Side-chain substitutions in a nanobody modelled against a HEPN domain protein

The target is a HEPN domain-containing protein from Thermoprotei, or one domain of it: MKKELVDAFKDRALRFFEEAVSDLDKGWYDFAVFHLEQSLQLALKAALLEKKGSYPFTHDIDELINSLADTRLVGLRDRNRELVTLLKVAYTGSIYSPDYYDKEVAVKLVELVKECLKVLGVWKG

The starting binder is a nanobody (VHH): QVQLVESGGGVVQAGGSLRLSCAASGSISNIPMAAWYRQAPGNVRRLVAAIMSSGDRTNYEDSVRGRFTISRDNAENTVSLQMNSLKPEDTAIYYCNVIDAGAKDPEDRDSWGQGTQVTVSS

A model of the two together, with the target as the first chain:
């Protein structure tokens, strides 16, 4: 029951990541970043559910990372503060300007989120 | 979870037009992204068009750009796809999709309709 829910979060996180890669290939950088935010948010909630038995009902990536308290993720965020800020605001759709989310930013965010997903056990293979 | 029902599909001759509609069971005003996908016989489901909550940001697959227009009406809780200058290669089952970024459960984060068939005869 709890394991099935954790796996559902991880599967949804992976699907959002794959959609982000597809968006990137099409040059849809703001859409790619939106999907990356959804991917990481769900993966963090999966890890919290798995390790803590529950997760806060928030969409804030920083709150989720702080709650999980995984030093690898805290380190990844702290070294990439500006990118994480851009990722975090994509959730609401309040910043959908091509000037904010160009190819360079989107590619860097794909790499960052991929590393986070590896730490969070979304990549099973 | 928002329930989605597509309508407006059918059979049309090449060069014709159809308007697809997707009715949502609840408010979509706080749903940041909606999209239309299609699946041709023997192929995987592919994104056709997407629209963000503001309504000003849209993206289209290259083969439909200039012919298809996605729109949303938050007051009527609908997402639409106007399809003009239809070609036989547009033949597919068309699916409506929304992403509810605020949903608490992972099962409620994206919702799909059952699909509507579009067939374009030459």

The site is mostly helical. In the starting complex, the binder's CDR1 and CDR2 cover an aromatic patch formed by target W28, F31 and F34, with the acidic E19 and D30 nearby. CDR3 extends toward target F9, R12, Q38, K45 and Y55. Residues are numbered sequentially along each chain, without an antibody numbering scheme.

All complexes are computer models, and every binding outcome is a prediction drawn from them, not a measurement. Each candidate carries substitutions in the binder and is compared with the working design, the best sequence up to that point.

Candidate 1 carries P106I and D108E, and its predicted binding is essentially unchanged. Like the proline, binder I106 lies against target F9 and hydrogen-bonds to R12 through its backbone, and it also reaches L42. Binder position 108 makes no lasting contact with either acid. The added hydrophobic contact brings no evident gain, and the starting sequence remains the working design.

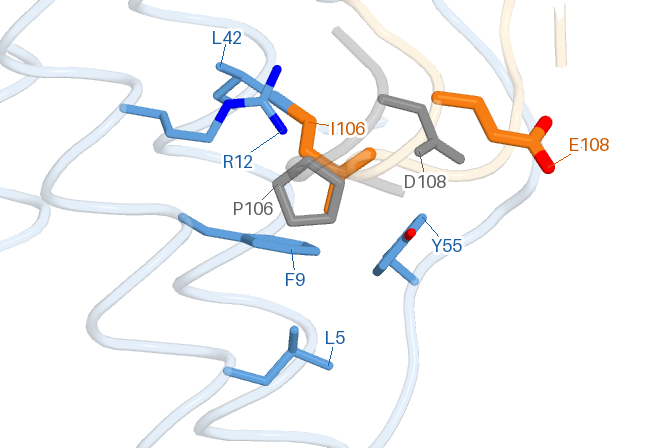
P106I and D108E are shown with target F9, R12 and L42, with old side chains in gray, new ones in orange and target residues in blue. The close-ups each come from a single predicted structure, whose polar contacts are dashed; the text follows the consensus of the predictions, so the two can differ.

Candidate 2, with R57A and R109L, is less likely to bind, by the model. In the working design, binder R57 forms a salt bridge with target D30, while binder R109 hydrogen-bonds to target Q38 and Q41 and rests on L42. Neither replacement side chain can make those polar interactions, which may explain the loss. The candidate has no reliable pose, so its own contacts are unknown, and it is dropped.

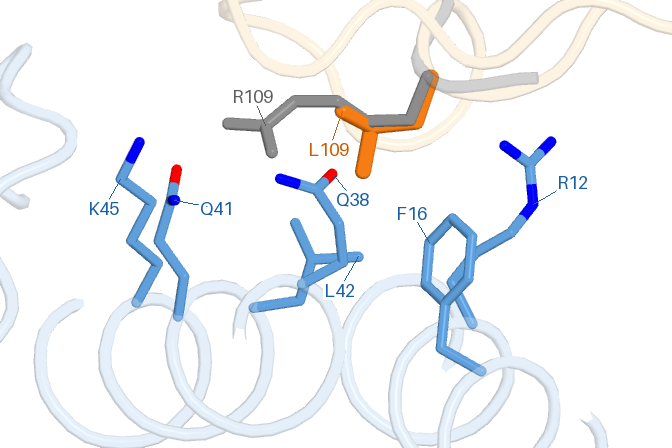
R109L is overlaid on the earlier design's pose, with target Q38, Q41, L42 and K45.

Candidate 3 combines A101E with R109T and is inferior by the score. Binder A101 sits against target F34 and Y91, where a carboxylate would probably be poorly solvated. Threonine at binder 109 is likely too short to reach the target glutamines. The model cannot place this variant with confidence, and neither substitution is kept.

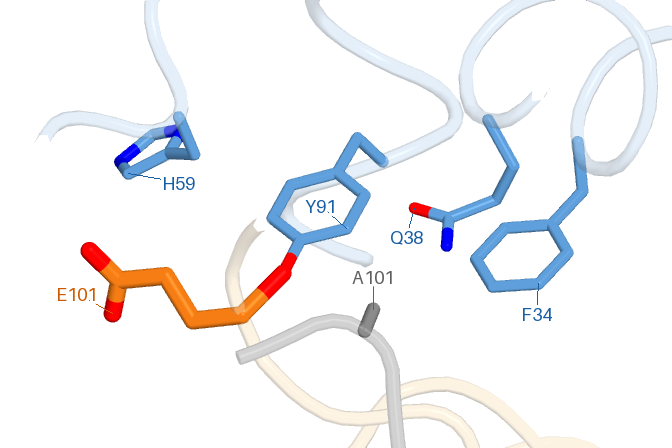
A101E is shown with target F34, Q38, H59 and Y91.

Candidate 4 introduces N59Y, A101S and G102N, which together are predicted to diminish binding. Binder N59 originally lies on target W28 and F31, and binder G102 only grazes target Y91. Larger residues could crowd either spot, and serine makes the contact with target F34 more polar. With no dependable pose, these possibilities cannot be separated, and the working design stands.

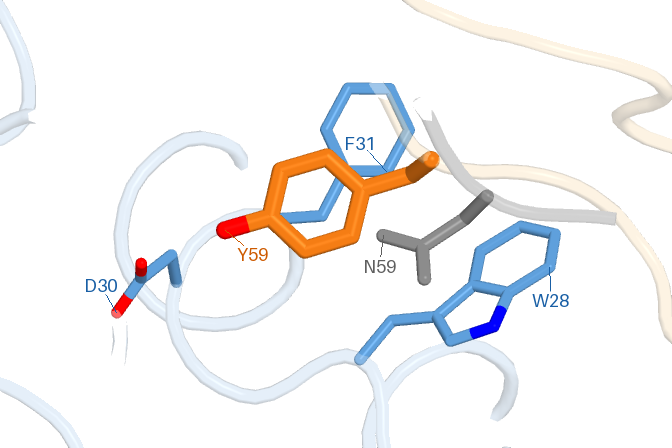
N59Y is shown with target W28, D30 and F31.

Candidate 5, carrying M33F and R109G, is predicted to bind more weakly. The flexible binder M33 fits among target F31, F34 and H35, a space that may not suit a rigid ring. Glycine removes the side chain at binder 109 and loosens CDR3. The modelled placement is uncertain, and the pair is discarded.

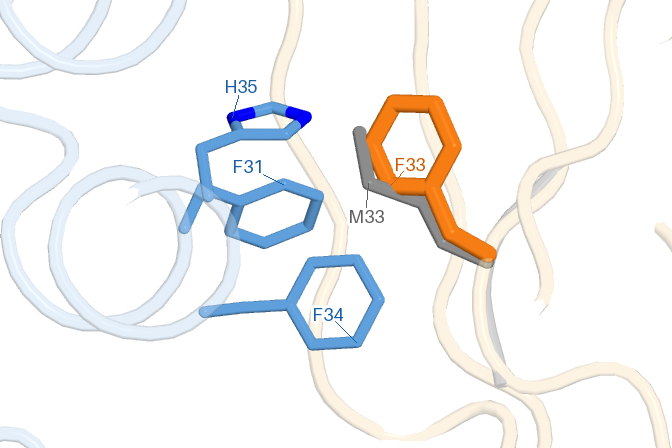
M33F is overlaid on the earlier design's pose, with target F31, F34 and H35.

Candidate 6 pairs A101Q with R109T and is less likely to bind, by the model. It differs from candidate 3 only in having a neutral amide at binder 101, yet it too lacks a reliable pose. Negative charge alone therefore seems not to explain the earlier result. Bulk beside target F34 and Y91, or the loss of binder R109, would fit both. The working design is unchanged.

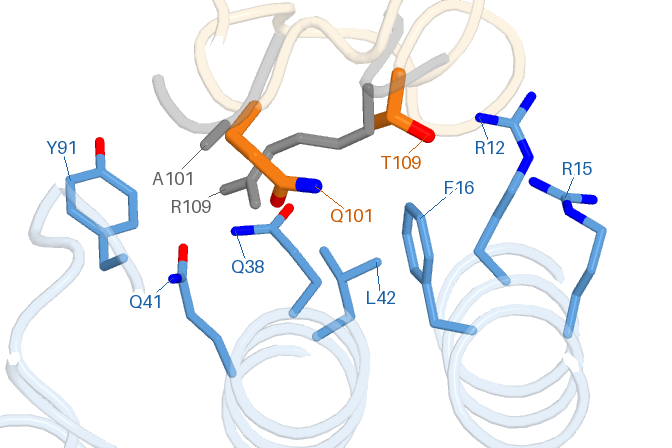
A101Q and R109T are overlaid on the earlier design's pose, with target Q38, Q41, L42 and Y91.

Candidate 7 carries S54A and K104Q and is predicted to bind more tightly. Binder Q104 keeps the lysine's backbone hydrogen bond to target Y55 and adds packing against target F57. It also removes a positive charge near target K45, which plausibly eases repulsion. Binder A54 brushes target G93, whereas the serine had no lasting contact. Elsewhere, binder P106 gains target A8, and binder A101 loses its backbone hydrogen bond to target Y91. Both substitutions enter the working design, although their contributions are not separated.

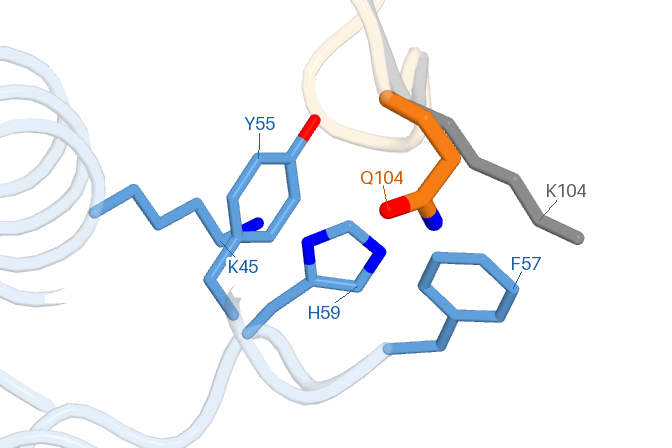
K104Q is shown with target K45, Y55, F57 and H59.

Candidate 8, with M33Y, T58M and R109S, is far inferior by the score. It again places a ring at binder 33, among target F31, F34 and H35. It also shortens binder R109, which now leans on target F16 as well as L42. Binder T58 has only a marginal contact with target F31, so the other substitutions are likelier causes. No trustworthy pose is available to confirm this, and the candidate is dropped.

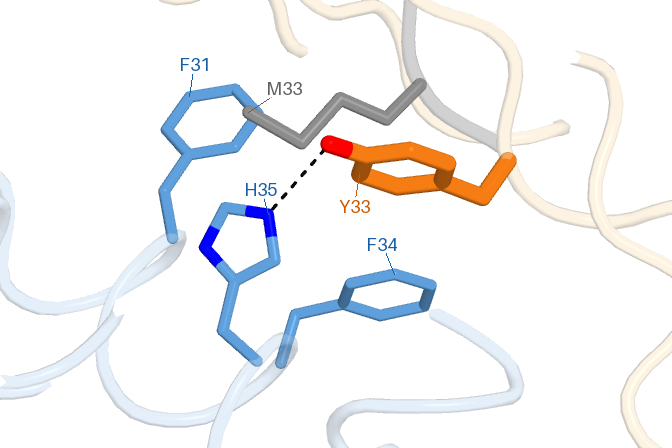
M33Y is shown with target F31, F34 and H35.

Candidate 9 introduces S53G, R57Y and G102P, a set predicted to diminish binding sharply. Tyrosine cannot reproduce the salt bridge between binder R57 and target D30. Binder S53 and G102 only skim the target around Y91 to S94, but adding a glycine and a proline could reshape their loops. The complex is too uncertain to interpret, and none of the set is retained.

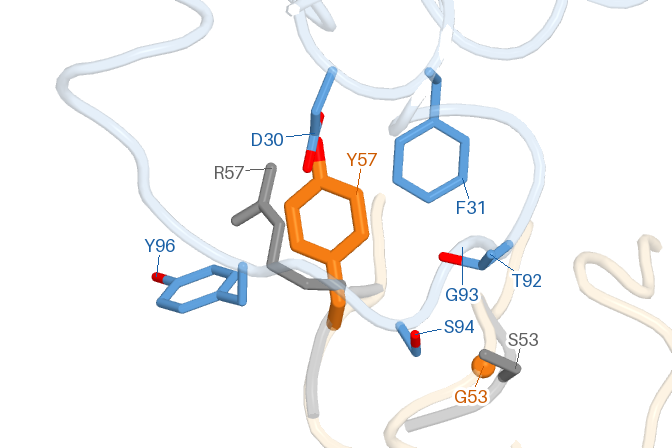
R57Y and S53G are overlaid on the earlier design's pose, with target D30, T92, G93, S94 and Y96.

Candidate 10 combines P32T, N59P and Q104M and is much less likely to bind, by the model. The replaced residues contact target F34, W28 and F31, and Y55 and F57, respectively. Proline at binder 59 may distort the strand leading out of CDR2, and methionine offers no polar partner for target K45. Without a credible pose these remain conjectures, and the working design stands.

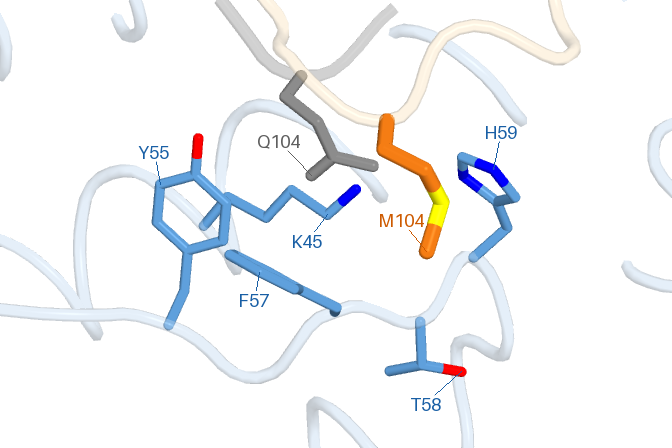
Q104M is shown with target K45, Y55, F57 and H59.

Candidate 11, carrying I99L, A103V and R109W, is predicted to bind more weakly. Binder I99 fits against target F16 and F34, where leucine would present a different shape, while binder A103 has no persistent contact. Tryptophan offers hydrophobic surface at binder 109 but probably cannot match arginine's hydrogen bonds to target Q38 and Q41. The pose is unresolved, and the candidate is set aside.

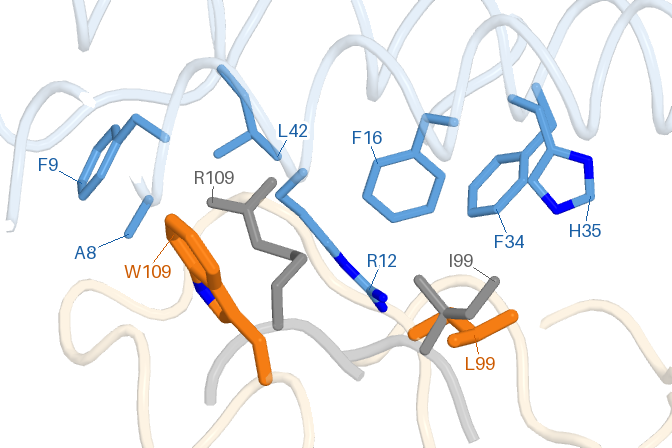
R109W and I99L are shown with target F9, R12, F16, F34 and L42.

Candidate 12 introduces P32R, M52L and Q104E, which together are predicted to boost binding. Binder R32 keeps the proline's contact with target F34 and adds a hydrogen bond to the backbone of target Y91. Binder L52 stays on target F31 and F34, trading G93 for D30 and Y96. Binder E104 retains target Y55 and F57 while adding a salt bridge with K45 and a hydrogen bond to H59. The progression from lysine through glutamine to glutamate suggests that charge matters here, although no candidate tests it alone. Binder A101 also regains its hydrogen bond to target Y91. This becomes the working design.

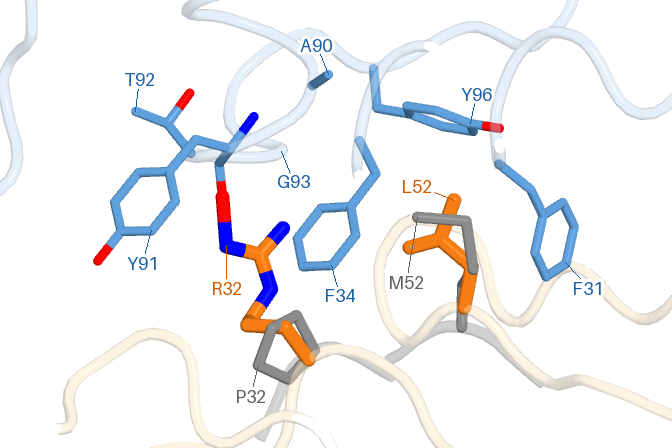
M52L and P32R are shown with target F31, F34, Y91 and Y96.

Candidate 13, with M33R, S53I and D110E, is superior by the score. Binder R33 gives up the methionine's packing on target F34 but stays on F31, hydrogen-bonds to H35 and forms a salt bridge with E19. Binder E110 turns the aspartate's simple contact with target R12 into a salt bridge, despite lying near the like-charged target E19. Binder 53 makes no consistent contact before or after. The new charge pairs appear to outweigh losses elsewhere, including the hydrogen bond from binder A101 to target Y91. All three substitutions are carried forward.

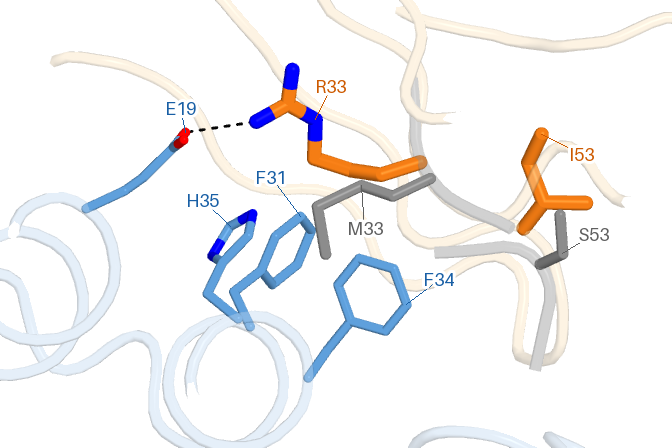
M33R and S53I are shown with target E19, F31, F34 and H35.

Candidate 14 carries A50F, I51M and L52F and is predicted to bind far more weakly. Binder F50 adds target W28 to the alanine's contact with F31. Binder F52 keeps target F31 and F34 but loses D30, and binder 51 loses its faint contact with target F31. Binder R33 also leaves target F31, and the salt bridge from binder E104 to target K45 disappears. The added rings may shift the whole nanobody, costing more than their packing returns. The candidate is not adopted.

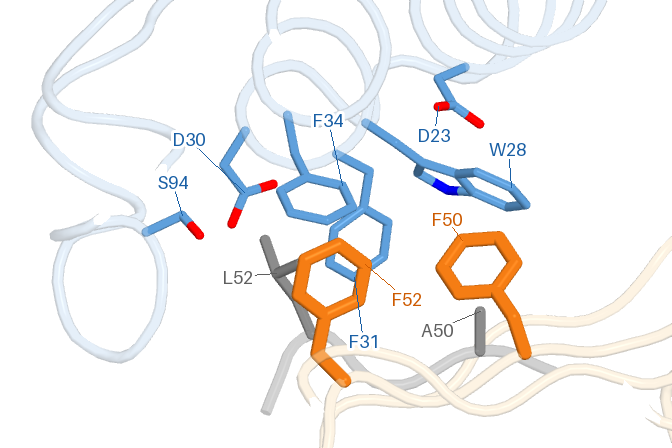
L52F and A50F are shown with target W28, D30, F31 and F34.

Candidate 15 pairs R33H with A101R and is far inferior by the score. Binder H33 lies against target F31, F34 and H35 and still hydrogen-bonds to H35, but the salt bridge with E19 is gone. Binder R101 exchanges the alanine's packing on target F34 and Y91 for contact with T92 and backbone hydrogen bonds involving Y91 and T92. Binder E104 again loses target K45, and binder P106 loses target L5 and A8. New hydrogen bonds elsewhere apparently do not compensate, and the working design is unchanged.

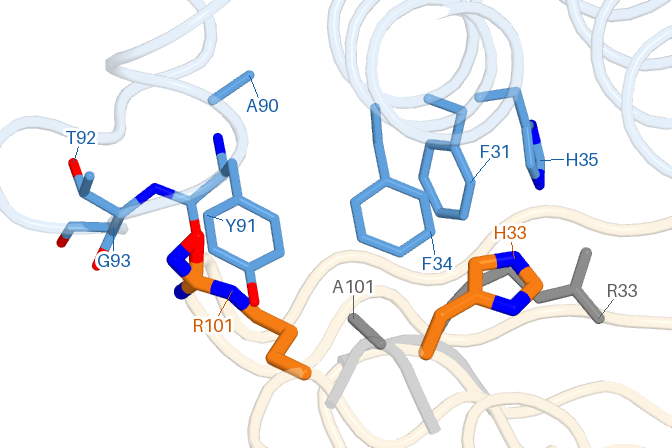
R33H and A101R are shown with target F31, F34, H35, Y91 and T92.

The best design overall is candidate 13, which has a confidently modelled interface and is predicted to bind far more tightly than the start. It carries P32R, M33R, M52L, S53I, S54A, K104E and D110E.

Its sequence is: QVQLVESGGGVVQAGGSLRLSCAASGSISNIRRAAWYRQAPGNVRRLVAAILIAGDRTNYEDSVRGRFTISRDNAENTVSLQMNSLKPEDTAIYYCNVIDAGAEDPEDRESWGQGTQVTVSS

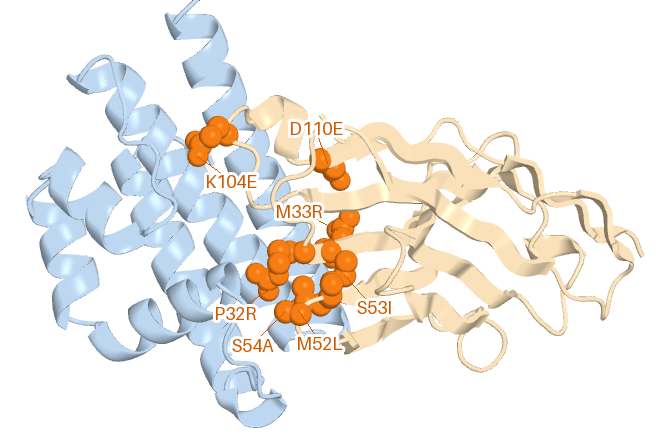
The whole final complex is shown with the target in pale blue, the binder in pale orange and side chains that differ from the start as orange spheres.

For this target, the predictions favor compact nonpolar side chains on the aromatic patch: binder A50, L52, I99 and A101 against target F31, F34, F16 and Y91. Around it they favor complementary charges, pairing binder R33 with target E19, R57 with D30, E104 with K45 and E110 with R12. Binder R32 adds hydrogen bonds to the target backbone at A90 and Y91, and binder P106 covers target L5, A8 and F9. Arginine appears worth keeping at binder 109 for target Q38 and Q41, despite the nearby K45, because every candidate replacing it fares worse. The predictions disfavor rings at binder 33, 50 and 52, larger or polar residues at 101, and new prolines at 59 and 102. Since every candidate changes more than one position, each preference is an inference from combined substitutions.